Substitutions in a minibinder against Paenibacillus FliJ

Target, flagellar protein FliJ (possibly one domain of it): MAKKEDQRIVGQIEQEEKKLQEIEERIDLYSAKARELRQMAYTLLAGEPHPDNPVKIADLQRQAHYYDSLAEQATHTERHNQLYSLNILKENAVRLRHTIIHNKAILMRNYQEVEDAKLRAAKMIEDAEQKVVDAQYLIEEQEKELLGLEGVE

Starting binder, 83 residues: MRARLRRKGNNAQANVAYFKKAEPDMDAQSLKDFIQVVKDFASDIKQQYEAAAGEEGDEETEAVYEETMAKIRELIKELEALL

The site on FliJ comprised two helical stretches, Arg38 to Ala46 and Asn53 to His65, and the loop between them. Binder helix 1 lay along the loop and its flanks, while helix 2 met both helical stretches. All structures and outcomes here were computed predictions, with no experimental check. Each mutant was made from the best design so far, the baseline, and compared with it.

1. Y18W/D33N/Q36A. Binder Tyr18, in helix 1, lay against target Pro49, His50, Pro51 and Pro54; in helix 2, Asp33 touched target Gln61 and Gln36 grazed it. As for this mutant, predicted binding ended up worse. Trp18 kept the same partners, Asn33 added target Ala58, and Ala36 met Gln61, so the contacts did not explain the loss.

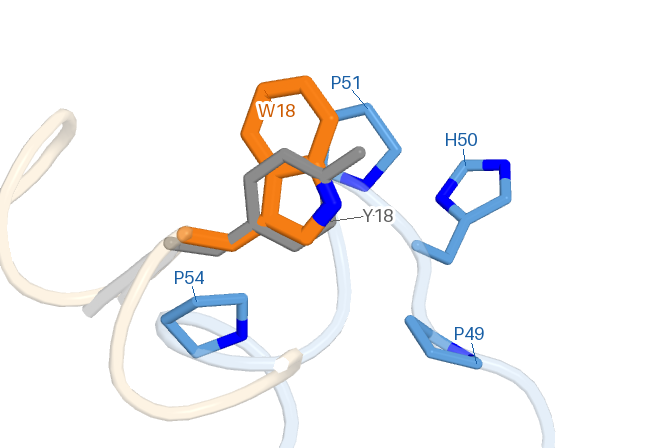
Y18W beside target Pro49, His50, Pro51 and Pro54, with the old side chain gray, the new one orange and target residues blue. These views use one predicted model apiece and draw its polar contacts as dashes; some don't hold up in repeat predictions, and the text doesn't count them.

2. A12I. Binder Ala12, in helix 1, rested on target Leu45. The predicted effect on binding was neutral. Ile12 still met Leu45, as binder Phe34 now did, while binder Asn15 lost its hydrogen bond to target Gly47. The extra bulk apparently fitted without net benefit, and Ala12 stayed.

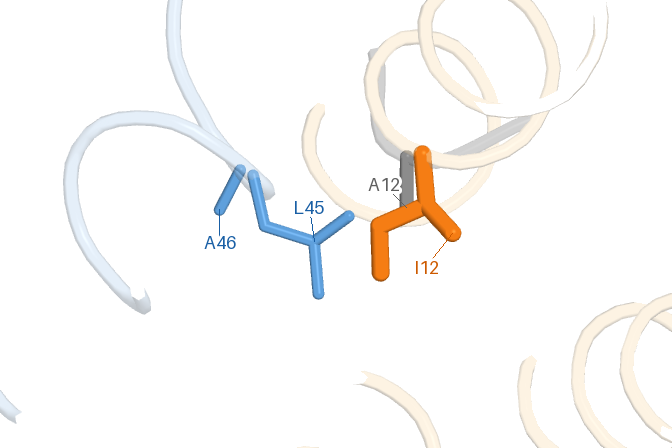
A12I beside target Leu45 and Ala46.

3. S30Y. Binder Ser30, in helix 2, hydrogen-bonded to target Arg62. Probably, S30Y left the modelled binder holding about as tightly. Tyr30 traded that bond for packing against target Ala58 and Arg62, seemingly an even exchange, and was not kept.

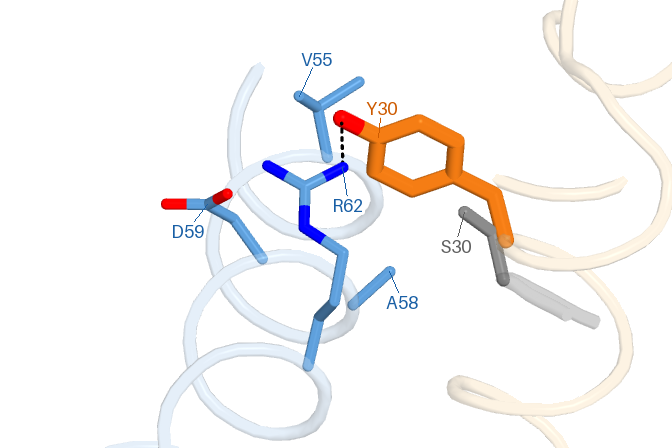
S30Y with target Val55, Ala58, Asp59 and Arg62.

4. N15D/Y18F/M26W. Binder Asn15, in helix 1, hydrogen-bonded to target Asn53 and the backbone of Leu44, Leu45, Gly47 and His50. Tyr18 covered the target loop, and Met26, in a binder loop, touched target Val55. Computed for this mutant: far weaker binding. No reliable pose emerged. Aspartate lacks the amide that donates hydrogen bonds to backbone carbonyls, a plausible cause, though the three substitutions were not separated.

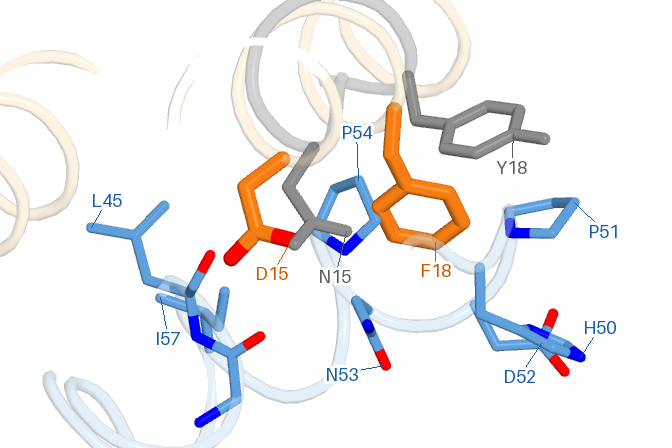
N15D and Y18F overlaid on the baseline pose, near target Leu44, Leu45, His50, Asn53 and Pro54.

5. N15R/D33P/F41I. Binder Asn15 bonded to the target backbone; in helix 2, Asp33 touched target Gln61 and Phe41 covered target Leu45 and Ala46. My read of the prediction was a large loss in affinity. The binder could not be placed with confidence. Arginine may have crowded the loop, proline disrupted the helix, or isoleucine reduced the packing.

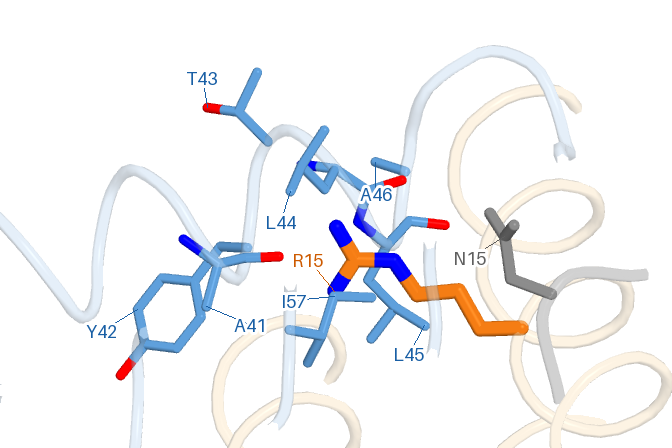
N15R overlaid on the baseline pose, near target Leu44, Leu45, Ala46 and Ile57.

6. A12G. The methyl group of binder Ala12 sat on target Leu45. As for A12G, predicted binding ended up far worse. The pose was uncertain. Since isoleucine had been tolerated, the position probably needed some side chain, both to cover Leu45 and to steady a helix that glycine would loosen.

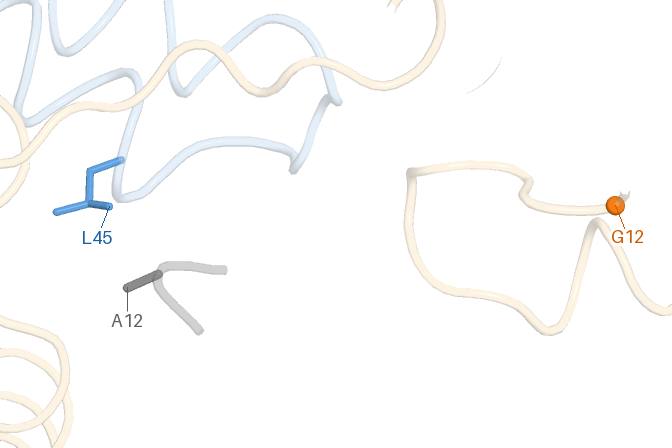
A12G overlaid on the baseline pose, beside target Leu45.

7. V37W. Binder Val37, in helix 2, nestled among target Ala41, Tyr42, Ile57 and Gln61. The predicted effect was strongly unfavorable for binding. No dependable complex was found, likely because an indole was too large for a space that suited valine.

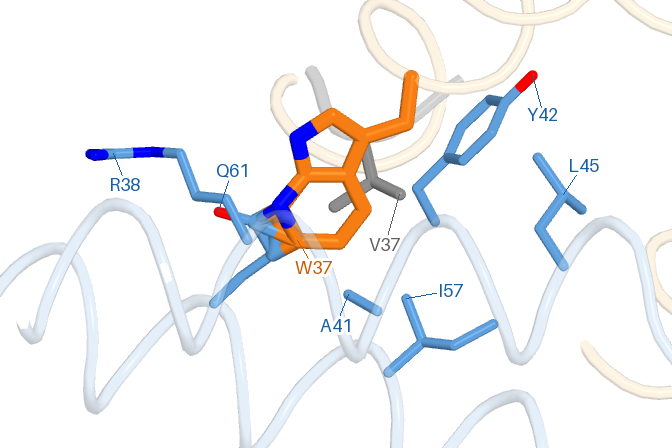
V37W among target Ala41, Tyr42, Ile57 and Gln61.

8. Y18L. Binder Tyr18 spanned target Pro49, His50, Pro51 and Pro54. Probably, Y18L left the modelled binder holding more tightly, and it became the baseline. Leu18 kept all those partners except Pro51, and binder Asn15 lost its bond to target His50. These losses did not explain the gain; perhaps a compact aliphatic group fitted the proline-rich surface more comfortably.

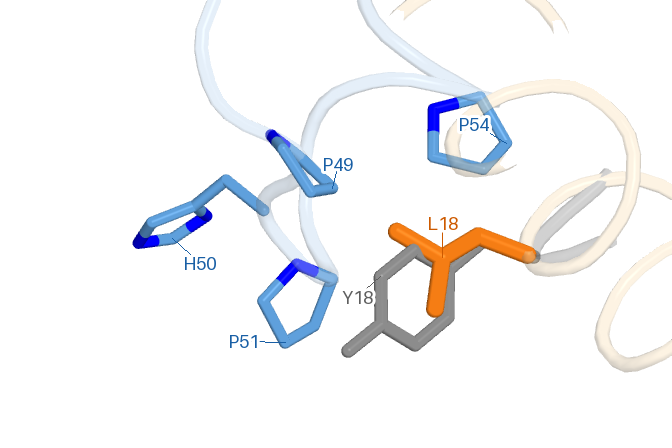
Y18L beside target Pro49, His50, Pro51 and Pro54.

9. F19M/D33W/D44E. Binder Phe19, in helix 1, touched target Pro54. In helix 2, Asp33 now met target Ala58, Gln61 and Arg62, and Asp44 met target Tyr42. Computed for this mutant: tighter binding, so all three substitutions entered the baseline. Met19 and Glu44 kept the old partners, while Trp33 also reached target His65. Binder Phe34 gained target Pro54, and binder Lys8 left target Ala46. The indole's broad cover of the target helix was a plausible contributor, but was not isolated here.

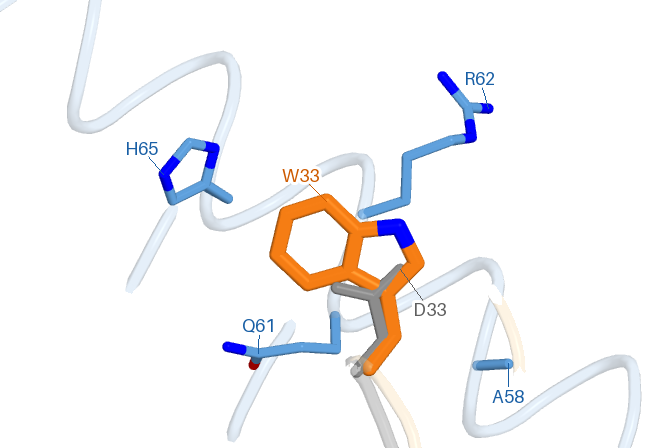
D33W with target Ala58, Gln61, Arg62 and His65.

10. N15I. Binder Asn15 now hydrogen-bonded to target Asn53 and the backbone of Leu44, Leu45 and Gly47, and touched Leu45 and Pro49. I read the prediction as a large drop in affinity. Ile15 lay against target Leu45, Pro49 and Pro54 without hydrogen bonds, and the backbone bond between binder Ala12 and target Leu45 disappeared. New contacts from binder Asn11 and Leu18 apparently could not replace that polar network.

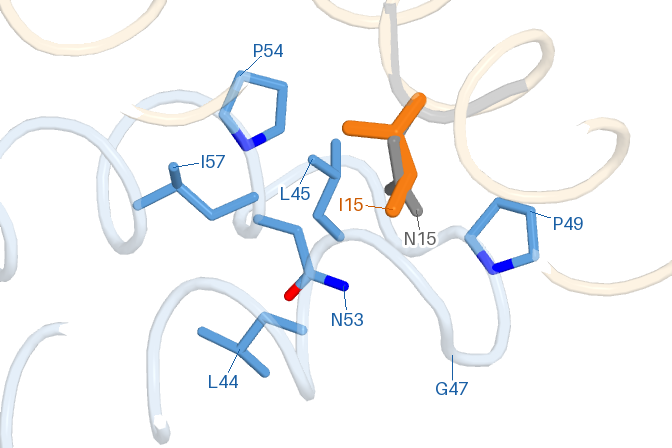
N15I with target Leu44, Leu45, Gly47, Pro49, Asn53 and Pro54.

11. N15A. The same binder amide linked the target loop to its flanking helices. As for N15A, the binder ended up with far worse predicted binding. Ala15 only brushed target Leu45 and Pro54; binder Ala12 also lost its hold on Leu45, and binder Asn11 its packing on target Gly47. With a small replacement faring badly too, the missing amide seemed a better explanation than crowding.

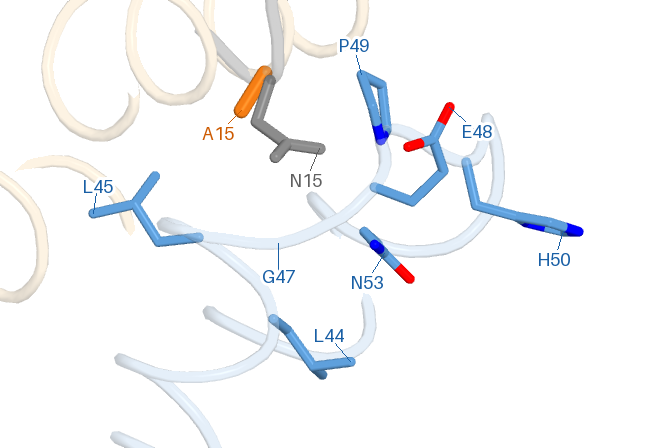
N15A with target Leu44, Leu45, Gly47, Pro49 and Asn53.

12. E44S. Binder Glu44 leaned on target Tyr42. The computed effect was neutral for binding, and Glu44 stayed. Ser44 hardly reached the ring, suggesting that this contact contributed little.

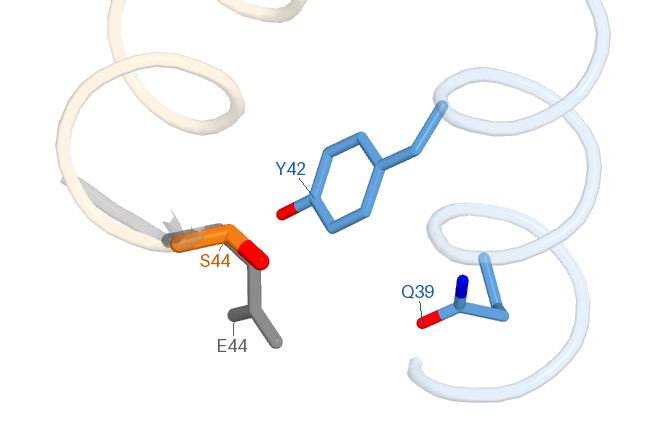
E44S beside target Gln39 and Tyr42.

13. E44Y. Binder Glu44 had target Tyr42 as its only partner. Probably, E44Y left predicted binding about as tight, and the baseline stood. Tyr44 kept that contact, and both touched and hydrogen-bonded to target Gln39, while binder Lys8 regained target Ala46. At the rim of the site, such additions may merely have replaced interactions with water.

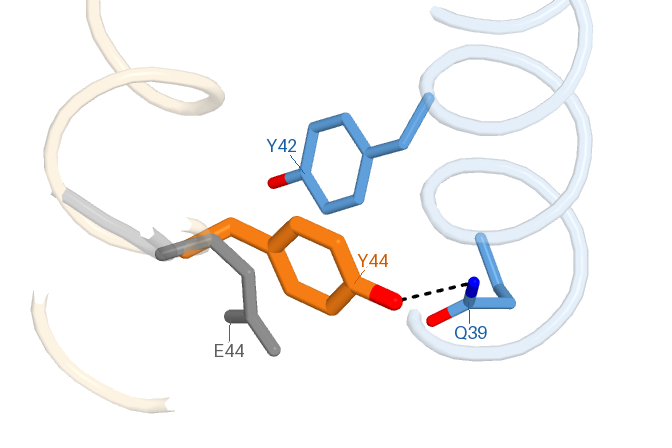
E44Y beside target Gln39 and Tyr42.

14. N11E. Binder Asn11, in helix 1, hydrogen-bonded to the backbone of target Ala46 and touched Ala46 and Gly47. Computed for N11E: weaker binding. Glu11 kept the packing but lost the bond, probably because a carboxylate could not donate to the carbonyl exposed at the target helix's end.

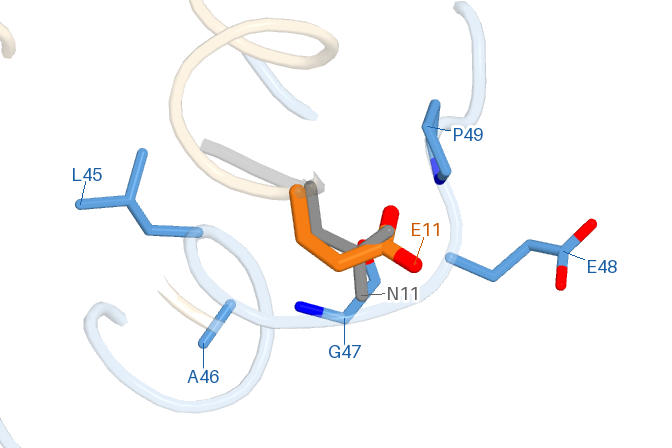
N11E along target Leu45 to Pro49.

15. N15R/D40N/E44Q. Binder Asn15 bonded to the target backbone, while Asp40 and Glu44, in helix 2, touched target Tyr42. My read was a steep loss in predicted affinity. No trustworthy pose was obtained. Given the single substitutions at position 15, arginine was the leading suspect, although the other two could have contributed.

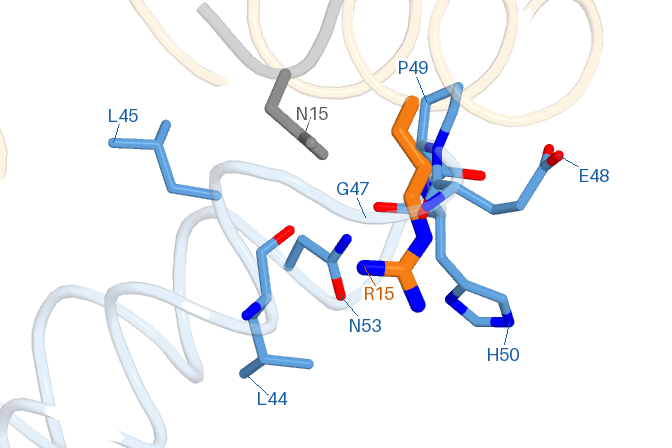
N15R overlaid on the baseline pose, near target Leu44, Leu45, Gly47 and Asn53.

16. N11T/M26I/F41L. Binder Asn11 bonded to target Ala46, Met26 touched target Pro54 and Val55, and Phe41 covered target Tyr42, Leu45 and Ala46. As for this combination, modelled binding ended up worse. Thr11 preserved the hydrogen bond, but Ile26 only grazed Val55 and Leu41 retained just Leu45. That target leucine gained contacts with binder Phe34 and Val37 but lost its backbone bond to binder Ala12. Thinner packing at positions 26 and 41 was a possible cause.

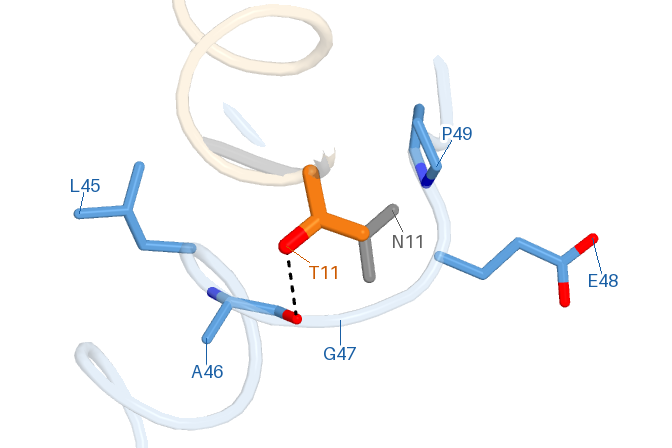
N11T along target Leu45 to Pro49.

17. W33E. Binder Trp33 stretched across target Ala58, Gln61, Arg62 and His65. The predicted effect was unfavorable for binding. Glu33 touched Ala58 and Gln61 and hydrogen-bonded to His65, while binder Ser30 bonded to Arg62. Broad packing apparently served this surface better than the added polar bonds.

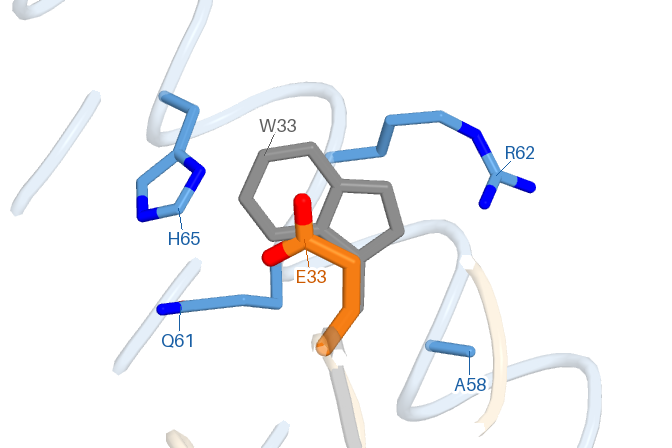
W33E with target Ala58, Gln61, Arg62 and His65.

18. N11D/A12G/E44D. Binder Asn11 bonded to target Ala46, Ala12 touched target Leu45 and shared a backbone bond with it, and Glu44 met target Tyr42. Probably, these substitutions left the modelled binder holding far less tightly. Its placement was unresolved. A12G alone had been very damaging on an earlier baseline, and losing the donor at position 11 may have compounded it.

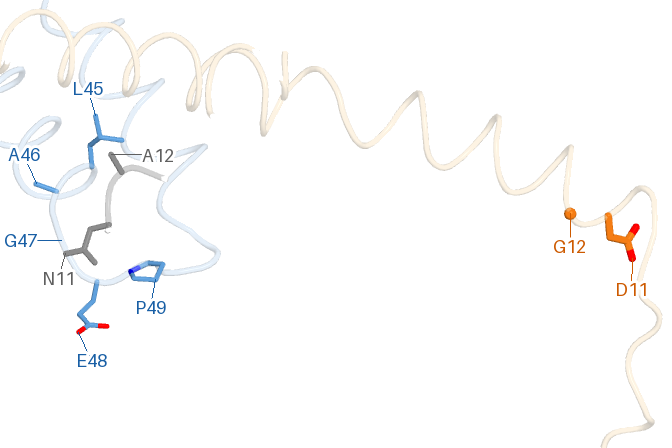
N11D and A12G overlaid on the baseline pose, along target Leu45 to Pro49.

The best design was mutant 9, carrying Y18L/F19M/D33W/D44E. Its predicted binding was far better than the starting binder's, and its interface was modelled with confidence.

Final binder: MRARLRRKGNNAQANVALMKKAEPDMDAQSLKWFIQVVKDFASEIKQQYEAAAGEEGDEETEAVYEETMAKIRELIKELEALL

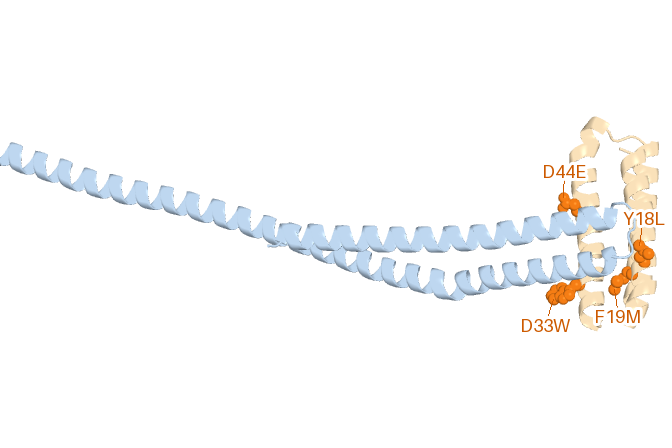
The final complex, with the target pale blue, the binder pale orange and side chains that differ from the start as orange spheres.

Against FliJ, the predictions favored hydrogen-bond donors facing the backbone from target Leu44 to Gly47: above all binder Asn15, supported by Asn11. Around these they favored nonpolar packing, with binder Ala12 on target Leu45, Leu18 on the proline-rich target loop, a compact Val37 between the target helices, and a broad Trp33 across target Ala58 to His65. Binder Met19, Met26 and Phe41 also lined the interface, but were changed only in combinations. Binder positions 30 and 44 tolerated the single substitutions tried. The predictions argued against replacing Asn15, and against glycine at binder position 12, tryptophan at 37, or glutamate at 11 or 33.